Researcher: Which surface of the target does this binder cover?

Modeller: It covers a patch where beta strands meet a helix near the C-terminus, along with the loop and strand that follow. The target is a PemK-like, MazF-like toxin from a type II toxin-antitoxin system of Alphaproteobacteria. Every structure and binding effect we discuss is computed rather than measured.

Researcher: The target sequence is: MAADVWRYPYLWHCQHGDGDTEGRKARPVAFVAVLPGKAEGTNLFILAITSPQPGRDRVAVGVPEIERRGAGLDAIPLWIIVDEYNHDILESSAYFEPGARIGAFSPSFHKKVMSAFMATVRAGQSKAIPRAD

The starting binder, a nanobody, is: EVQLVESGGGLVQPGGSLRLSCAASGFVLNALSNIGWVRRAPGKGEELVAYIHAILGVTWYADSVKGRFTISADISKNTAYLQMNSLRVEDTAVYYCARDLLQFGDKFIADYWGQGTLVTVSS

In silico complex, binder last:
């Protein structure tokens, strides 16, 4: 599950601020962390994968070509956005469909993404977008 | 309703240690918030001391306490802790537990505060 790449209707922080509660369209996402919760189930920390180069105000990790191919992603430059995340609960999520798994990143690349993500959380720069009720 | 209840404050000599606790009720320590400690000393403004993301385990410390204080969380007890070692006179303050909802994305912005617990460091 960790390091997985899925299609998911990711909700951007700006969309959530505008009152949107549903993602606009399914897009590739990365599960940067999959962690047990108390009674509520498995916490998913979900990062957007995007093809436009992110603005200078964003924190992102470029996806190397070997990782794009290994995870089954399109042969274009891709970026993982690490300064925001969607939070969902695996067992109760309304947003996962059968067959939505695309692939996974290598353990070494996942560690790089996790480190970048954790740094944004530590710095207070990561925005949480709730997808679980 | 959301409540944060601090305990563990008291009088201690310089070089001593105290452990503060913050018991949360009305919400579960979860993936959507940080929990942390803010202190207020007489004649000084508020100082953010430390915070933790209880699920990810990610911590942050103010430079004034780094290496001496350790923040932790016990999800099963819905409680955060601040272990304060090598205490100095300048650590004297009322310490407040606070919750930061991560939906704003800028620094620790508390939406709920506890009542505070007094820590006095003096000879």
């Amino acid at each position: 599950m960790a390091a997985d790449v899925w299609r998911y209707p990711y909700l951007w922080h700006c969309q959530h601020g505008d009152g949107d509660t549903e993602g606009r369209k399914a897009r590739p996402v990365a599960f940067v962390a999959v962690l047990p919760g108390k009674a509520e189930g498995t916490n998913l920390f979900i990062l957007a994968i995007t093809s436009p180069q992110p603005g200078r105000d964003r924190v992102a990790v470029g996806v190397p070509e070997i990782e794009r191919r290994g995870a089954g992603l399109d042969a274009i430059p891709l970026w993982i956005i690490v300064d925001e995340y969607n939070h969902d609960i695996l067992e109760s999520s309304a947003y996962f469909e059968p067959g939505a798994r695309i692939g996974a990143f290598s353990p070494s690349f996942h560690k790089k993404v996790m480190s970048a993500f954790m740094a944004t959380v530590r710095a207070g720069q990561s925005k949480a977008i709730p997808r679980a009720d | 309703e959301v409540q944060l209840v601090e305990s563990g404050g008291g009088l201690v000599q310089p070089g001593g240690s105290l452990r503060l606790s913050c018991a949360a009720s009305g919400f579960v320590l979860n993936a959507l918030s940080n929990i942390g400690w803010v202190r207020r000393a007489p004649g000084k403004g508020e100082e953010l001391v430390a915070y933790i993301h209880a699920i990810l385990g990610v911590t942050w410390y103010a430079d004034s306490v780094k290496g001496r204080f350790t923040i932790s969380a016990d999800i099963s007890k819905n409680t955060a802790y601040l272990q304060m070692n090598s205490l100095r006179v300048e650590d004297t303050a009322v310490y407040y537990c606070a919750r930061d909802l991560l939906q704003f994305g800028d620094k620790f912005i508390a939406d709920y505060w506890g009542q505070g617990t007094l820590v006095t460091v003096s000879s």

Numbering runs sequentially along each chain, with no antibody scheme. I begin with A31H. In CDR1, Ala31 rests against the target's Phe45 and His87, and its backbone hydrogen-bonds to Tyr85. True or false: this mutation is predicted to favor binding.

Modeller: False; it is predicted to disfavor binding strongly, and the variant has no reliable placement. Histidine probably needs more room than these aromatic rings leave. The start remains the running best.

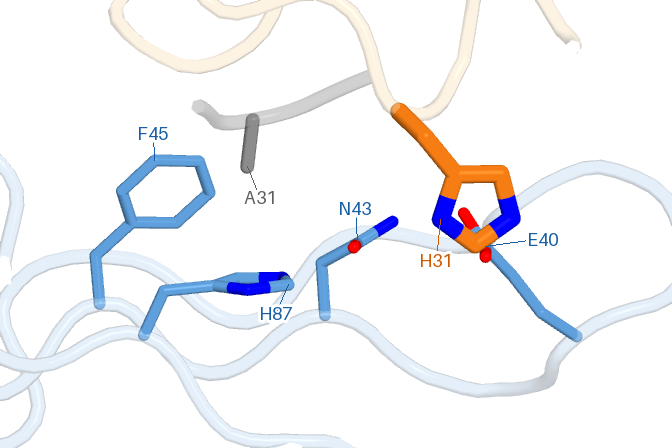
A31H overlaid on the earlier pose, with the old side chain gray, the new one orange, and target residues Glu40, Asn43, Phe45 and His87 blue. The close-ups each come from a single predicted structure, whose polar contacts are dashed; the discussion ignores those that don't recur across predictions.

Researcher: Phe104 in CDR3 only grazes the target's Lys127. What is the net effect of F104R?

Modeller: A large predicted gain in binding, making this design the running best. Arg104 also just grazes that lysine, so the contacts don't explain the gain. A charged side chain may suit a mostly exposed position better than a hydrophobic ring.

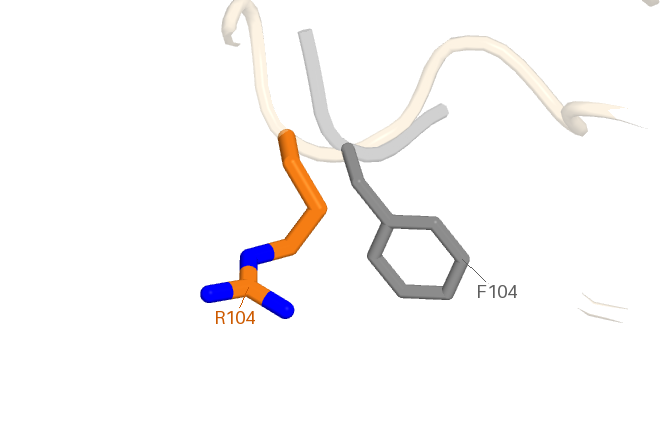
F104R, with no target residue near enough to draw.

Researcher: The binder's Leu102 lies against the target's Ala128, and their backbones share a hydrogen bond. Is the binder improved by L102G?

Modeller: It appears not; predicted binding worsens greatly, and the pose is uncertain. Glycine removes the packing side chain and adds flexibility, which may loosen the backbone pairing.

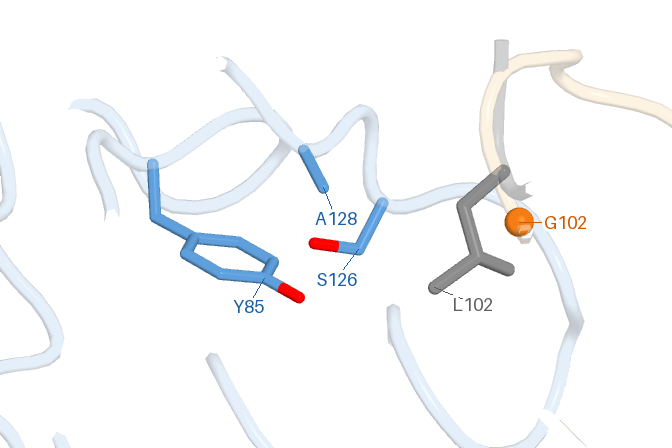
L102G with target residues Tyr85, Ser126 and Ala128.

Researcher: Val58 in CDR2 sits on Met118, Val121 and Arg122 of the target's helix. Does V58Y make a stronger binder, a weaker binder, or no change?

Modeller: A much weaker binder in the prediction, with no dependable pose. Tyrosine is probably too bulky to lie against the helix as valine does.

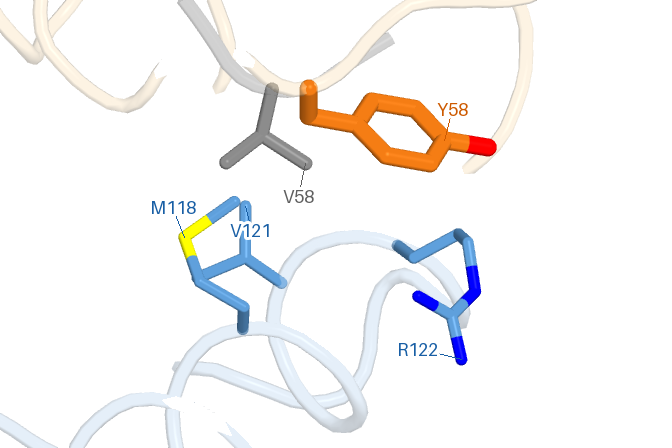
V58Y with target residues Met118, Val121 and Arg122.

Researcher: Now L102N with Q103P. Leu102 pairs with the target's Ala128, while the binder's Gln103 hydrogen-bonds to that alanine's backbone and, through its own backbone, to the target's His13. True or false: the pair would boost affinity.

Modeller: False; predicted affinity falls steeply, and the new contacts are unresolved. Asparagine is polar where leucine is greasy, and proline constrains the backbone. Either could unsettle CDR3, but this design cannot separate them.

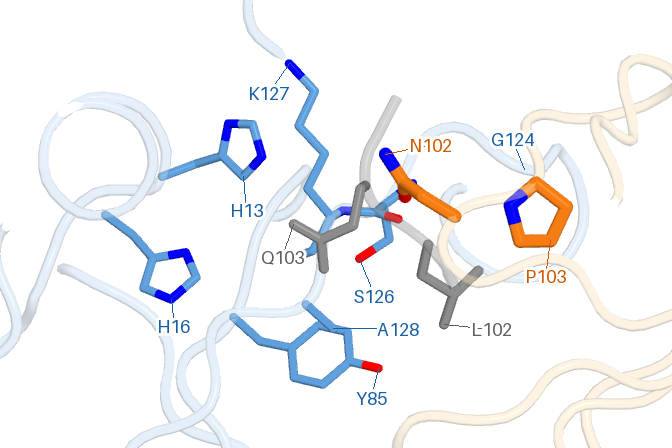
L102N and Q103P overlaid on the earlier pose, with target residues His13, His16, Tyr85 and Ala128 among those shown.

Researcher: The binder's Tyr51 hydrogen-bonds to the target's backbone at Arg122 and Gly124. True or false: relative to the running best, Y51A would favor binding.

Modeller: False; it is expected to disfavor binding heavily, and no clear pose emerges. Alanine has neither the reach nor the hydroxyl for those bonds, so an anchor at the helix's end is likely lost.

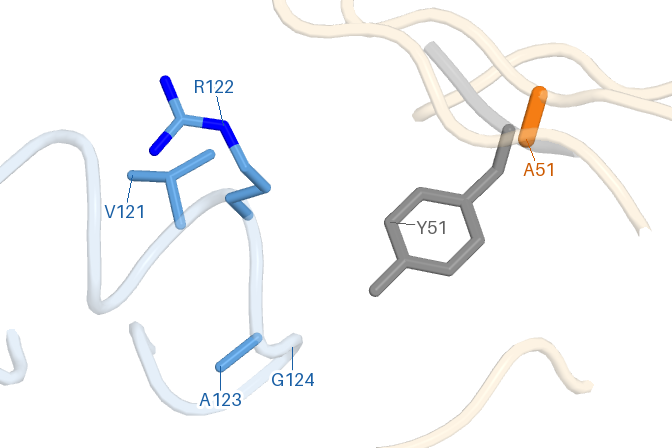
Y51A with target residues Val121, Arg122, Ala123 and Gly124.

Researcher: The binder's His53 touches the target's Phe45 and Val121 and hydrogen-bonds to Tyr85, while Gln103 bonds to the target's His13 and Ala128. What is the net effect of H53L with Q103N?

Modeller: A large loss in computed binding, without a trustworthy pose. Leucine's side chain cannot hydrogen-bond, and asparagine may fall short of glutamine's reach. Either or both could be responsible.

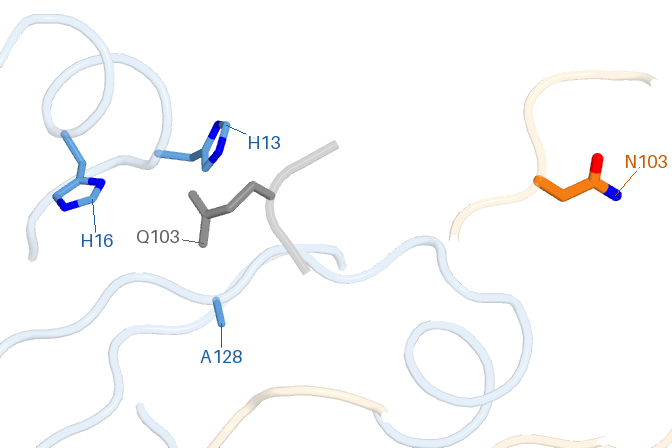
Q103N overlaid on the earlier pose, with target residues His13, His16 and Ala128.

Researcher: Back to Val58, on the target's Met118, Val121 and Arg122. Is the binder improved by V58L?

Modeller: It appears not; modelled binding is far worse. Leu58 keeps the target's Met118 and Val121 but loses Arg122, and the binder's Tyr51 loses its bond to the target's Gly124 backbone. That suggests even a modestly larger side chain shifts the neighboring fit.

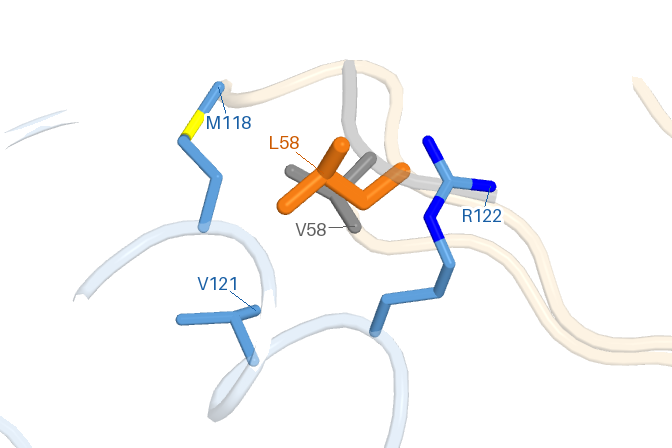
V58L with target residues Met118, Val121 and Arg122.

Researcher: A31I replaces the methyl group that meets the target's Phe45 and His87. Which bin does it belong in: stronger, weaker or unchanged?

Modeller: Weaker, by a wide predicted margin, and its placement is unclear. Since hydrophobic isoleucine fares badly just as histidine does, size is the likelier problem than polarity.

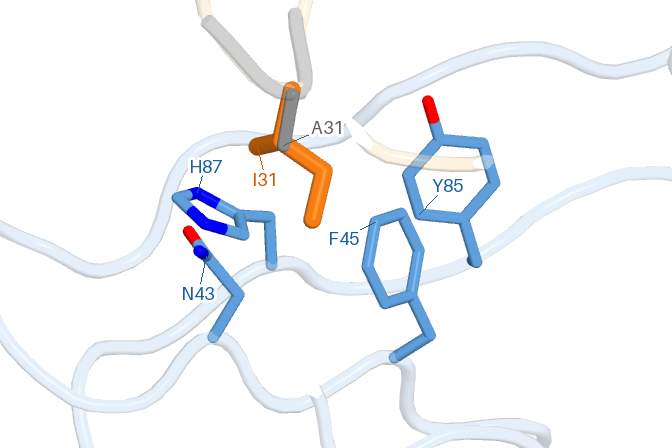
A31I overlaid on the earlier pose, with target residues Asn43, Phe45, Tyr85 and His87.

Researcher: L102Q changes the leucine lying on the target's Ala128. True or false: it would raise affinity.

Modeller: False; computed affinity drops sharply, with no settled pose. Glutamine could in principle make the same backbone bond, so leucine's nonpolar shape seems to matter in itself.

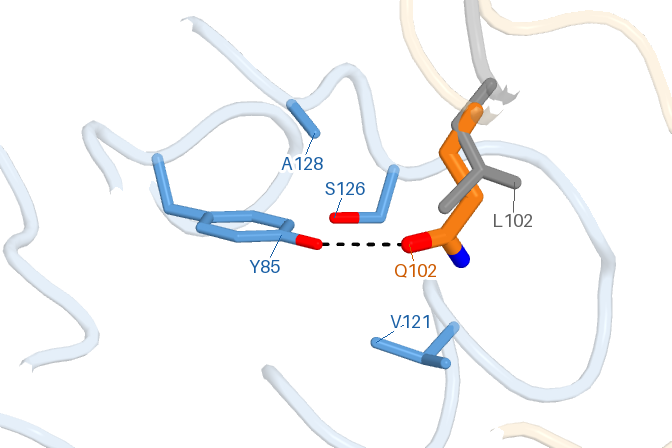
L102Q with target residues Tyr85, Val121, Ser126 and Ala128.

Researcher: A31F with L102Y changes both the alanine by the target's Phe45 and His87 and the leucine on its Ala128. True or false: this would favor binding over the running best.

Modeller: False; the prediction strongly disfavors it and leaves the contacts undetermined. Crowding would fit the other mutations at binder position 31, though the tyrosine's share is unknown.

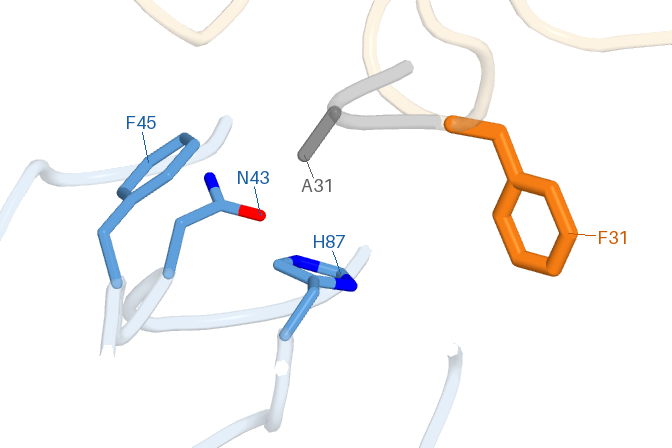
A31F overlaid on the earlier pose, with target residues Asn43, Phe45 and His87.

Researcher: Ile109 in CDR3 makes no lasting contact with the target. What is the net effect of I109S?

Modeller: A net gain in predicted binding, so it joins F104R in the running best. Ser109 has no consistent target contact either, so the interface offers no explanation. An effect on the loop's shape or solvation is possible.

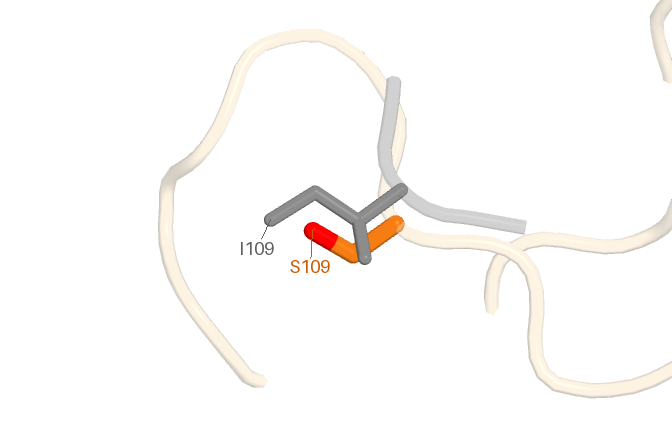
I109S, with no target residue within drawing range.

Researcher: The binder's Ile55 contacts the target's Leu35, Asn43 and Phe45, and Lys107 in CDR3 brushes the target's Ala123 and Gly124. Is the binder improved by I55V with K107R?

Modeller: It appears so in the prediction, and both enter the running best. Val55 keeps the target's Asn43 and Phe45 but gives up Leu35, while Arg107 lightly touches the target's Arg122, Ala123 and Gly124. Both mutations preserve side-chain character and may refine the fit, but neither can be credited alone.

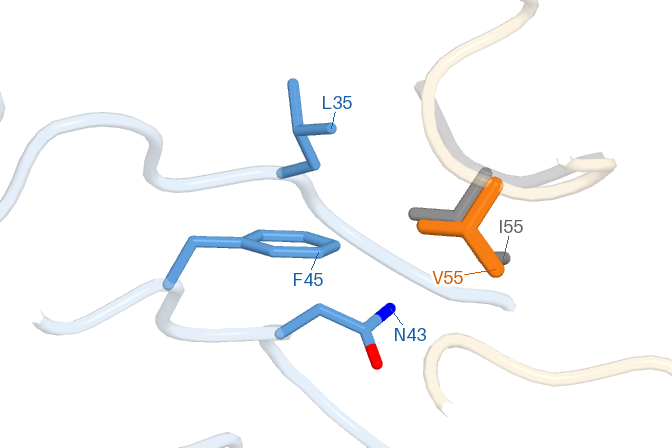
I55V with target residues Leu35, Asn43 and Phe45.

Researcher: The binder's His53 still meets the target's Phe45 and Val121 and bonds to Tyr85. Is H53Y stronger, weaker or no different?

Modeller: Much weaker, as modelled, with no convincing pose. Tyrosine is aromatic and can hydrogen-bond, but its longer frame probably cannot reproduce histidine's geometry here.

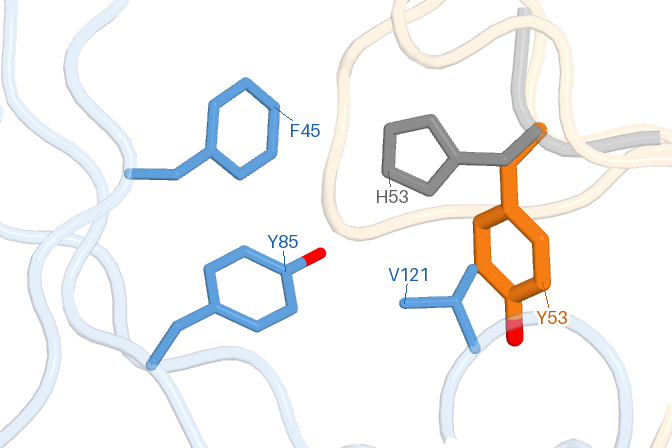
H53Y overlaid on the earlier pose, with target residues Phe45, Tyr85 and Val121.

Researcher: The binder's Gln103 now bonds to the target's His13 through both backbone and side chain, and also to the Ala128 backbone. True or false: Q103P alone would boost affinity.

Modeller: False; expected affinity goes far down, and the binder cannot be placed reliably. Proline is therefore unfavorable even without L102N, probably because it removes the side-chain amide and restricts the loop.

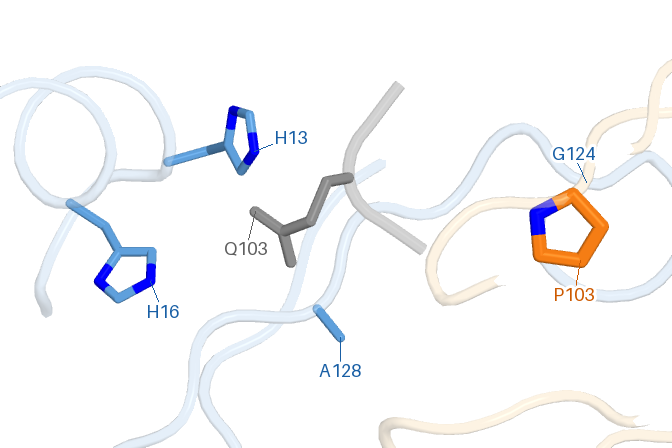
Q103P overlaid on the earlier pose, with target residues His13, His16, Gly124 and Ala128.

Researcher: V58F replaces the valine against the target's Met118, Val121 and Arg122. True or false: it would favor binding.

Modeller: False; predicted binding suffers badly, and the pose is in doubt. Phenylalanine lacks tyrosine's hydroxyl yet also loses, as does leucine, which points to size and shape.

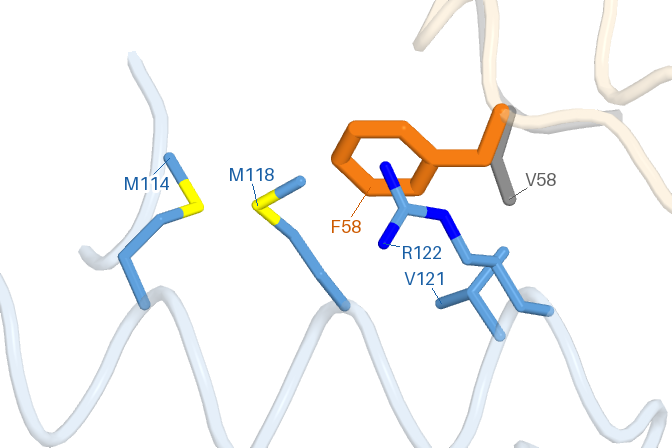
V58F with target residues Met114, Met118, Val121 and Arg122.

Researcher: His53 contacts the target's Phe45, Tyr85 and Val121, and Arg107 skims the target from Arg122 to Gly124. What is the net effect of H53N with R107G?

Modeller: A large predicted loss, with no well-defined complex. Asparagine lacks the ring for packing, and glycine may slacken CDR3, but their effects cannot be told apart.

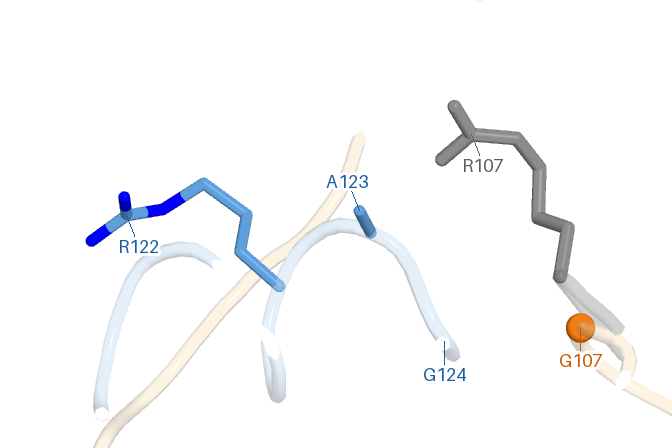
R107G with target residues Arg122, Ala123 and Gly124.

Researcher: Is the binder improved by V58F with L102G, changing the valine on the target's helix and the leucine on its Ala128?

Modeller: It appears not; computed binding worsens greatly, and no credible pose results. Each mutation is unfavorable alone, and nothing suggests that trimming one site makes room for bulk at the other.

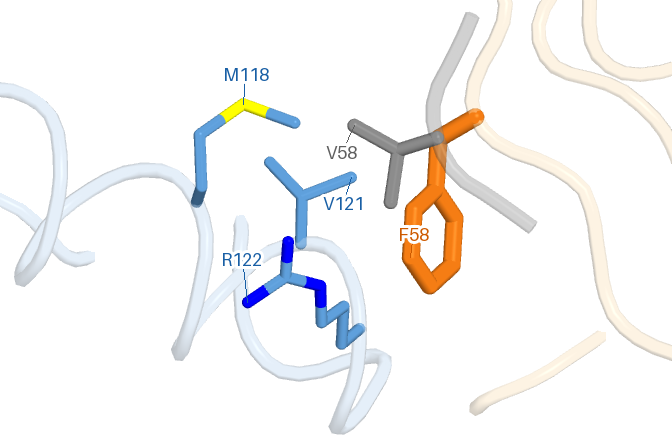
V58F with target residues Met118, Val121 and Arg122.

Researcher: Which design is best overall?

Modeller: The one carrying I55V, F104R, K107R and I109S. It is predicted to bind far better than the start, and its interface is modelled with confidence. Its sequence is: EVQLVESGGGLVQPGGSLRLSCAASGFVLNALSNIGWVRRAPGKGEELVAYIHAVLGVTWYADSVKGRFTISADISKNTAYLQMNSLRVEDTAVYYCARDLLQRGDRFSADYWGQGTLVTVSS

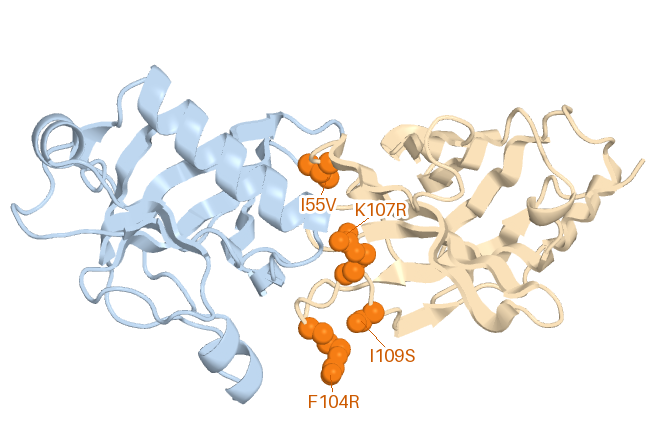
The final complex, with the target pale blue, the binder pale orange, and side chains that differ from the start as orange spheres.

Researcher: So what does this target want from a binder?

Modeller: The predictions favor compact side chains against its strands and helix: alanine at binder position 31 on the target's Phe45 and His87, and valine at 58 on its Met118, Val121 and Arg122. The binder's Leu32, Val55 and Leu56 extend that hydrophobic contact, though none is varied on its own.

They also favor well-placed hydrogen bonds: Tyr51 to the target's Arg122 backbone, His53 to the target's Tyr85, and Gln103 to the target's His13 and Ala128. The binder's Leu102 supplies both nonpolar packing and backbone pairing with that same alanine.

The predicted gains come mostly where the binder has little or no target contact, with arginine at 104 and serine at 109 replacing hydrophobic residues, while Val55 and Arg107 are supported only as a pair. The changes to avoid in the binder are added bulk at 31, 53 or 58, truncation of Tyr51, glycine or a polar side chain at 102, and proline at 103.